# Substitutions in an antibody Fv designed against an AbiEi-domain regulator

The target is a transcriptional regulator from Pseudomonadota with the AbiEi antitoxin domain of a type IV toxin-antitoxin system.

Target sequence, possibly one domain of the protein: MDGNSRHQVIKRLQAGLPRGAPFDLATLSQFGVSPQLAAHYADGGWLVRLAHGVYAFRTMSSGSTVR

Starting Fv, with VH and VL each numbered sequentially: VH: EVQLVESGGGLVQPGGSLRLSCAASGFSITDYEIHWVRQAPGKGLEWVASISAYDDFISYADSVKGRFTISADTSKNTAYLQMNSLRAEDTAVYYCARQAYSISAGRLLSLYFDYWGQGTLVTVSS VL: DIQMTQSPSSLSASVGDRVTITCRASQSIGNNLAWYQQKPGKAPKLLIYSASTLQSGVPSRFSGSRSGTDFTLTISSLQPEDFATYYCQQNNYYTGTWTFGQGTKVEIK

The two are predicted to dock like this:
């Protein structure tokens, strides 16, 4: 998957998923996101990994209270 | 059936090293985080370290950082805890546990240990 | 870091008694709380996760509840096999660390 395709997927995720709540790999698969791609998004800073197979969007507020 | 079996505990002098093993069966360690939790004699539970073997996500308690190393061999379905520079306060029964999660309708994440091994005793004494 | 304050540290009770154990989190953790039972010489066993959900195979006399940052484990009618130490547990999943309460030992009166 090239870099342009990954940006289009991120935009779909941002439009379709809540900004303040976690989502798992089953939810991400509905958007065509494989476990490997989810890990890449976490490495790239688009997602925050909360636990194995559980992610959330990275917030712009550094140092926010953990929830 | 899900099982975790710890091994490698024993008696060791301060400053010594031990390697603990956590052999998993009934599930793949690539699908779950494995955690080490220890319990000093007569004391409560203390979290030590965790590994997600899929993406090599690793965490340590402050009390063991720099001295302990967690790792996994997915071909053997086994996690390891390498313990170096051991101290008397590291004396404990060491358990490994599998982490599970749930996400409720309120989108609240809950993380918990659904299966535990029976533990292996590490004694650090002169 | 999130601290878990468990009370009481021990209690004595008779078979048939209603037993209540409390954990308080130092900040909001939602329903991210589990309860474990540990018998002497044995590993902990999961009783309750997500504050109030019973793990499969756990007797219905066990229940969990939440009010804000206060969490309660209740044993409605204590049985001989329930004499054990109980721990609450949560984690700060943004930092990947775990916190247990200090434990509550339930002893025969």
């Amino acid at each position: 998957m090239d870099g342009n395709s990954r940006h289009q997927v991120i935009k779909r995720l941002q439009a379709g998923l809540p900004r303040g709540a976690p989502f798992d790999l089953a939810t991400l698969s509905q958007f065509g996101v494989s476990p490997q791609l989810a890990a890449h998004y976490a490495d790239g800073g688009w997602l925050v990994r909360l636990a194995h197979g559980v992610y959330a969007f990275r917030t712009m507020s550094s140092g926010s209270t953990v929830r | 059936e899900v099982q975790l079996v710890e091994s490698g505990g024993g008696l060791v002098q301060p400053g010594g090293s031990l390697r603990l093993s956590c052999a998993a069966s009934g599930f793949s360690i690539t699908d779950y985080e494995i955690h080490w939790v220890r319990q000093a004699p007569g004391k409560g539970l203390e979290w030590v370290a965790s590994i997600s073997a899929y993406d090599d996500f690793i965490s340590y308690a402050d009390s063991v950082k720099g001295r302990f190393t967690i790792s996994a061999d997915t071909s053997k379905n086994t996690a390891y805890l390498q313990m170096n520079s051991l101290r008397a306060e590291d004396t404990a029964v060491y358990y490994c546990a599998r982490q599970a999660y749930s996400i409720s309708a309120g989108r609240l994440l809950s993380l918990y240990f659904d299966y535990w091994g029976q533990g292996t005793l590490v004694t650090v004494s002169s | 870091d999130i601290q878990m304050t468990q009370s009481p540290s021990s209690l004595s009770a008779s078979v048939g008694d209603r037993v209540t154990i409390t954990c308080r989190a130092s900040q909001s953790i939602g329903n991210n709380l589990a309860w474990y039972q540990q018998k002497p010489g044995k590993a902990p066993k999961l009783l309750i996760y997500s504050a109030s959900t019973l793990q499969s195979g756990v007797p219905s006399r066990f229940s969990g509840s939440r009010s804000g940052t206060d969490f309660t484990l209740t044993i409605s009618s204590l049985q001989p096999e329930d004499f054990a130490t109980y721990y609450c547990q949560q984690n700060n999943y943004y930092t990947g660390t775990w916190t247990f309460g200090q434990g509550t030992k339930v002893e025969i009166k």

All structures and binding effects here are computed, not measured, and may be mistaken.

## 1. VH Y32L

Computed binding goes down with VH Y32L. The CDR-H1 tyrosine only grazes target H52, yet the leucine mutant cannot be placed reliably on the target. So small a contact does not explain the loss, and the ring may instead support its own loop.

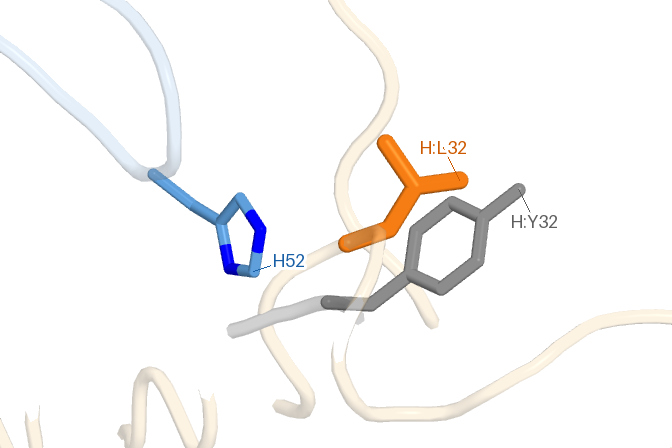
VH Y32L is shown near target H52, with the old side chain gray, the new one orange and target residues blue. The close-ups each come from a single predicted structure, whose polar contacts are dashed; the discussion ignores those that don't recur across predictions.

## 2. VL Y93T

VL Y93T lowers computed binding. The tyrosine, in CDR-L3, rests against target L50, while the threonine mutant has no dependable bound structure. A short side chain probably cannot reproduce the tyrosine's fit against this leucine.

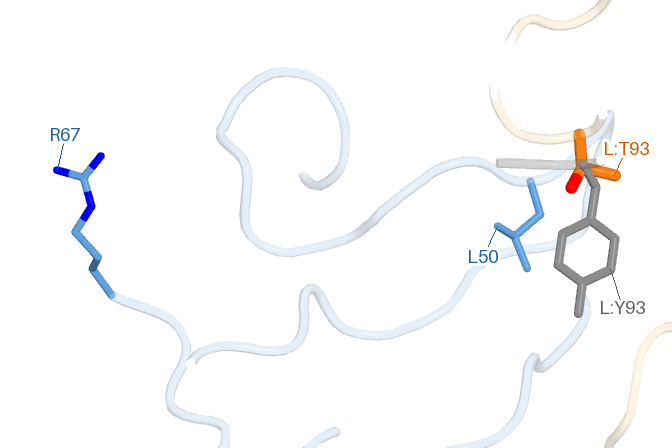
VL Y93T is shown with target L50 and R67.

## 3. VL N92F and Y93M

With VL N92F and Y93M together, computed binding drops. VL N92 has no lasting target contact, whereas Y93 lies against target L50. The mutant's placement is uncertain. Methionine may be a poor stand-in for tyrosine, but the added bulk at position 92 could also be responsible.

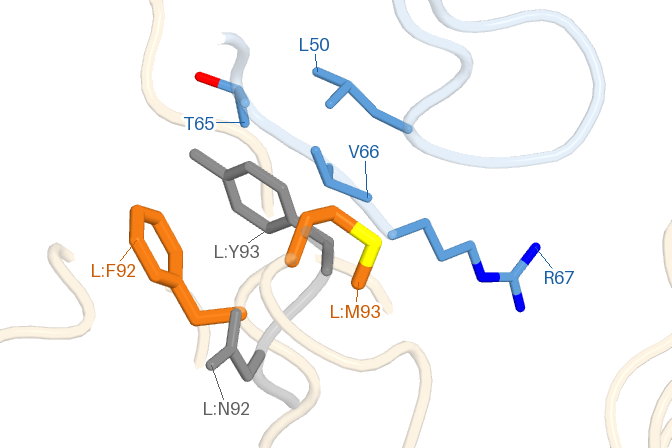
VL N92F and Y93M appear with target L50, T65, V66 and R67.

## 4. VH Y32S and VL N92V

Pairing VH Y32S with VL N92V sends computed binding down. VH Y32 merely brushes target H52 and VL N92 holds no regular contact, but no trustworthy complex emerges once both are replaced. The result fits a supporting role for Y32 without isolating it.

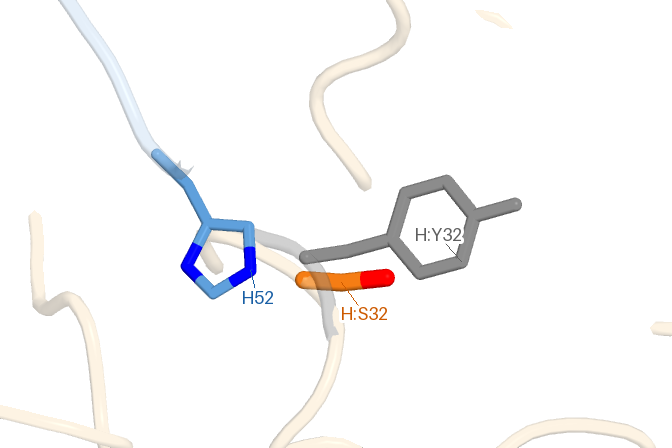
VH Y32S is shown near target H52, with the mutant overlaid on the earlier design's pose.

## 5. VH T30V and VL S28N

VH T30V with VL S28N leaves computed binding about level, and neither is kept. A backbone hydrogen bond between VH T30 and target H52 fades to a marginal contact with valine. VL position 28, in CDR-L1, makes no persistent contact either way. Elsewhere, VL Y93 gains a hydrogen bond to target T65, so the lost bond may be dispensable or compensated.

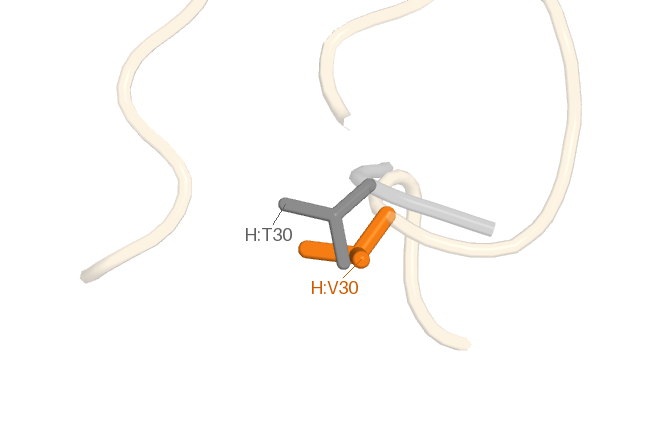
VH T30V is shown with no target residue close enough to draw.

## 6. VH S52D and A100R

Computed binding goes up with VH S52D and A100R, and both enter the working design. In CDR-H2, S52 hydrogen-bonds to target R49 and H52. Aspartate forms a salt bridge with R49, keeps the bond to H52 and also packs against that histidine, although VH Y54 loses a hydrogen bond to the backbone of target P35.

VH position 100, in CDR-H3, has no stable contact before or after. The new charge pair is the likelier source of the gain, but the substitutions are not tested separately.

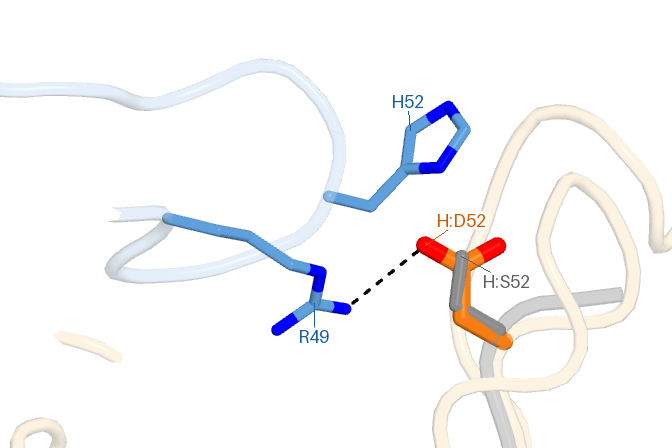
VH S52D is shown with target R49 and H52.

## 7. VH F57L and VL Y93F

The combination of VH F57L and VL Y93F brings computed binding down sharply. In the working design, VH F57 lies against target R49 and R67, and VL Y93 against target L50. The mutant yields no reliable pose. Aromatic rings pack well along arginine side chains, so losing the F57 ring may matter, as may losing the Y93 hydroxyl.

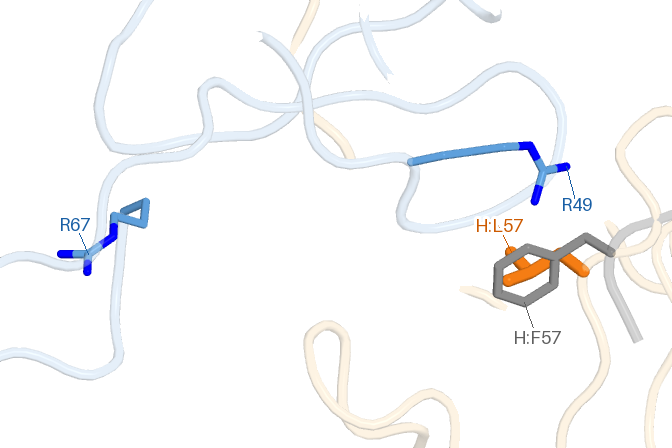
VH F57L appears beside target R49 and R67.

## 8. VL Y93R

VL Y93R alone causes a large fall in computed binding. The tyrosine's packing against target L50 gives way to a complex that cannot be modelled with confidence. A flexible, charged side chain plausibly suits this hydrophobic contact poorly, and none of the mutants replacing Y93 matches its parent.

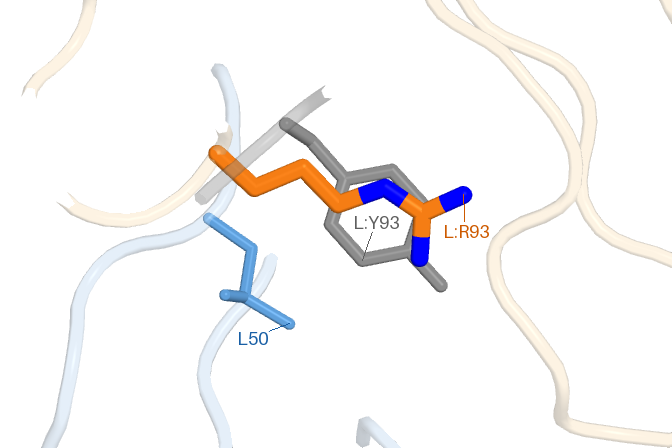
VL Y93R is shown next to target L50.

## 9. VH D31N and L109G

Computed binding falls steeply when VH D31N accompanies VH L109G. D31 has a backbone hydrogen bond with target H52, and L109 in CDR-H3 covers target P22, L50 and V54. How the mutant would sit is unclear. Glycine removes the whole side chain from this nonpolar patch, which seems the likelier cause, though D31N may contribute.

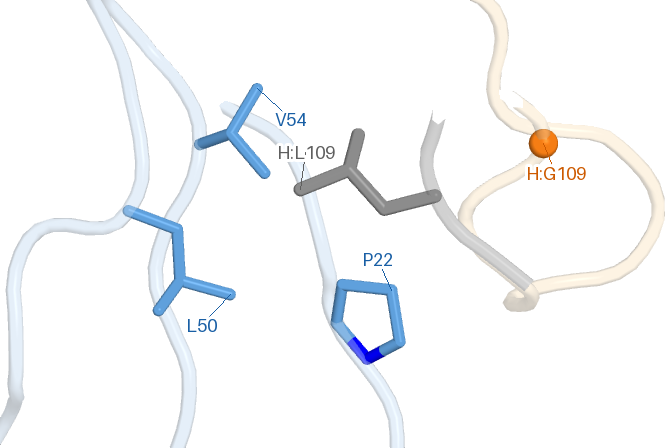
VH L109G is shown with target P22, L50 and V54, with the mutant overlaid on the earlier design's pose.

## 10. VH Y54F

VH Y54F raises computed binding and is carried forward. In the working design, this CDR-H2 tyrosine packs only against target H52, its hydrogen bond to target P35 having already gone. Phenylalanine keeps the H52 contact and adds packing against P35, in a target helix. Removing the hydroxyl probably lets the ring settle against the nonpolar proline.

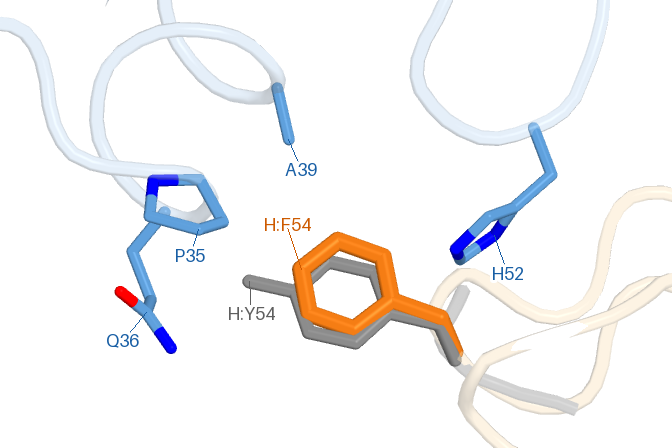
VH Y54F is shown among target P35, Q36, A39 and H52.

## 11. VH G106S and VL G96Q

Together, VH G106S and VL G96Q push computed binding up, and the working design takes both. VH G106 lightly touches target A21 and P22, whereas serine has no steady contact. VL G96 has none, and glutamine just reaches target R49 and L50. These faint contacts do not account for the gain. Replacing glycines might stiffen CDR-H3 and CDR-L3, but neither substitution can be credited alone.

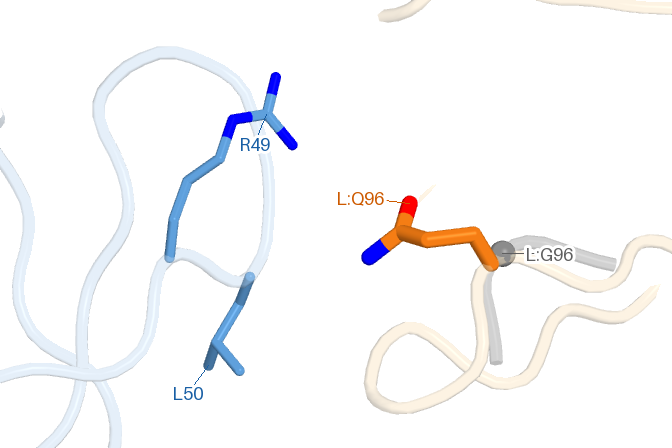
VL G96Q appears with target R49 and L50.

## 12. VH L111K

With VH L111K, computed binding declines. The CDR-H3 leucine packs against target A51, and lysine keeps that contact while adding a hydrogen bond to the backbone of target L50. The cost of partly burying a positive charge may outweigh the extra bond.

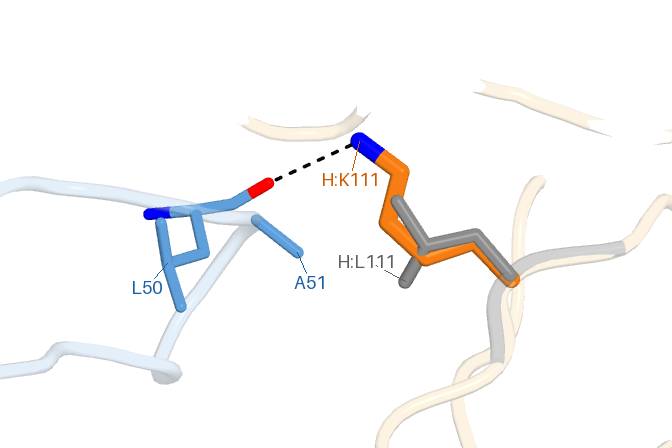
VH L111K is shown with target L50 and A51.

## 13. VH D52T and Q99N

VH D52T plus Q99N drives computed binding far down. D52 pairs with target R49 and both bonds to and packs against target H52, while Q99 in CDR-H3 only skims target A51. The mutant's binding position remains unresolved. Threonine cannot form the salt bridge, a likely cause, although Q99N is not ruled out.

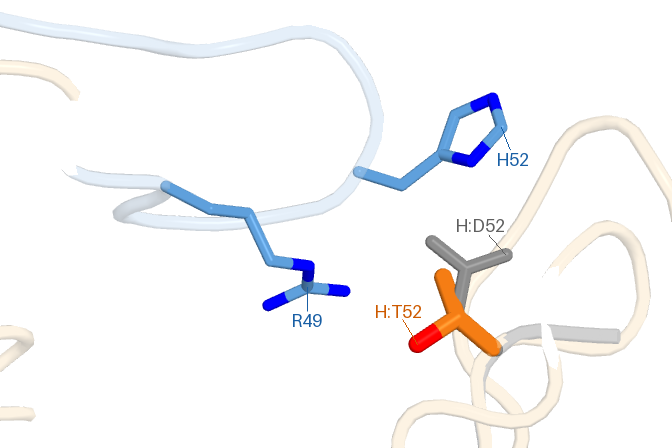
VH D52T is shown with target R49 and H52, with the mutant overlaid on the earlier design's pose.

## 14. VH D55E and F57D

Computed binding drops heavily with VH D55E and F57D. Glutamate at 55 retains the aspartate's salt bridge to target R49, packs against target A39 and R49, and hydrogen-bonds to target Y55. Aspartate at 57, like the phenylalanine, lies against R49, and it adds packing on target R67 and salt bridges to both arginines. VH D52 also gains packing against R49.

The richer contacts do not explain the decline. Crowding another carboxylate beside VH E33, D52 and E55 may cause repulsion, and the lost aromatic ring may add to the cost.

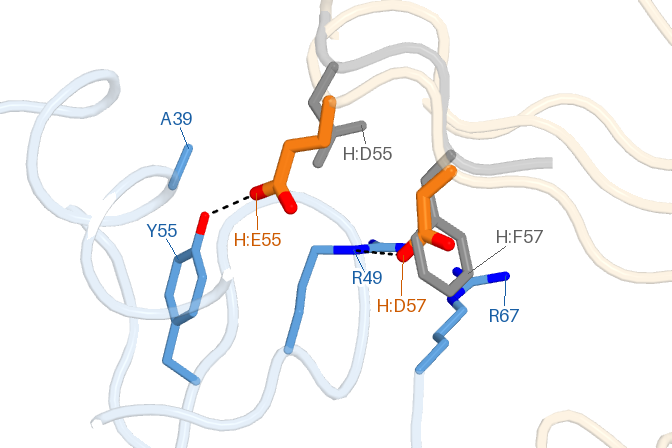
VH D55E and F57D are shown with target A39, R49, Y55 and R67.

## 15. VH Y32N and L109N

A large decrease in computed binding follows VH Y32N and L109N. Position 32 keeps its faint contact with target H52, but N109 abandons the leucine's packing against target P22, L50 and V54, and the Fv shifts. VH Y101 loses its hydrogen bond to target D24, and VH R107 leaves target P18 and A21.

New contacts do not compensate: VH I103 meets target D24, VH L108 meets target P22, and VL Q96 bonds to the backbone of target L50. L109 may anchor CDR-H3, though losing Y32 could also play a part.

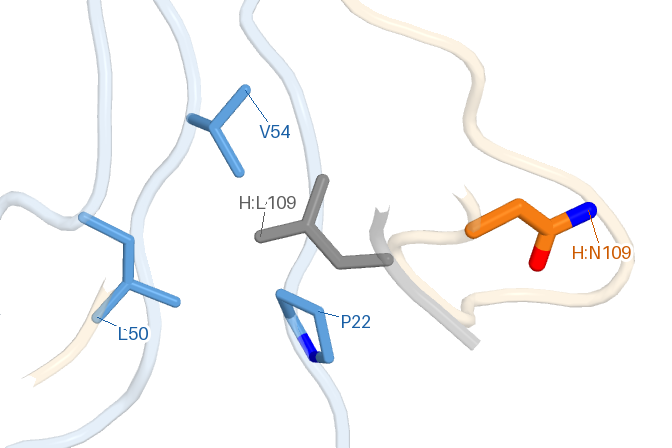
VH L109N appears with target P22, L50 and V54.

## 16. VH D52E

VH D52E by itself sends computed binding down markedly. Glutamate preserves the hydrogen bond and packing with target H52 but loses the salt bridge to target R49. VL Q96 gains a bond to the backbone of target L50. Since the charge is unchanged, the extra methylene probably misplaces the carboxylate.

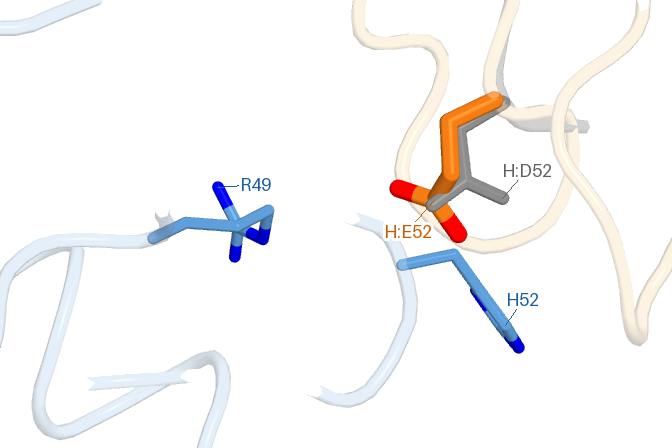
VH D52E is shown beside target R49 and H52.

## 17. VH D31S and D52N

With VH D31S and D52N, computed binding goes down substantially. S31 retains the backbone hydrogen bond with target H52, and N52 still bonds to and packs against that histidine. However, the salt bridge from VH position 52 to target R49 disappears and the Fv moves. Asparagine has nearly the shape of aspartate, which points to the missing charge, although D31S confounds the comparison.

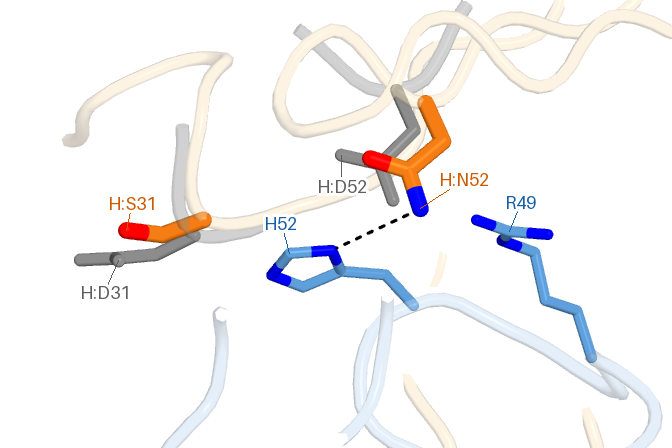
VH D31S and D52N are shown with target R49 and H52.

## Final design and what the target favors

The best design is the mutant from section 11, carrying VH S52D, Y54F, A100R and G106S and VL G96Q. Its computed binding is far above that of the starting Fv, and its interface is predicted with moderate confidence.

Final sequence: VH: EVQLVESGGGLVQPGGSLRLSCAASGFSITDYEIHWVRQAPGKGLEWVASIDAFDDFISYADSVKGRFTISADTSKNTAYLQMNSLRAEDTAVYYCARQRYSISASRLLSLYFDYWGQGTLVTVSS VL: DIQMTQSPSSLSASVGDRVTITCRASQSIGNNLAWYQQKPGKAPKLLIYSASTLQSGVPSRFSGSRSGTDFTLTISSLQPEDFATYYCQQNNYYTQTWTFGQGTKVEIK

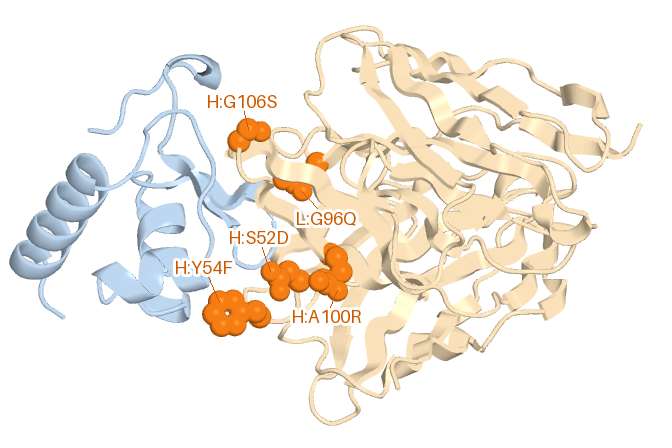
The final complex shows the target in pale blue, the Fv in pale orange and side chains that differ from the start as orange spheres.

The predictions favor precisely placed acidic groups around target R49, supplied by VH E33, D52 and D55. Position 52 appears to need both the charge and the short reach of aspartate. Target H52 is held by VH D31, E33 and D52 and by the ring at VH 54, where phenylalanine is preferred to tyrosine and also packs against target P35 and Q36. VH F57 lies along target R49, and both mutants that remove its ring fare much worse, though each carries a second substitution.

The neighboring nonpolar surface favors hydrophobic side chains: VH L109 on target P22, L50 and V54, VH L111 on target A51, and VL Y93 and Y94 on target L50. VH Y101, I103 and R107 extend the modelled interface over target P18 and A21 to D24 but are not varied here.

The predictions argue against replacing VL Y93 or VH Y32, introducing polar or charged residues at the leucine contacts, and crowding more acid around target R49. Extra hydrogen bonds and salt bridges do not by themselves raise computed binding.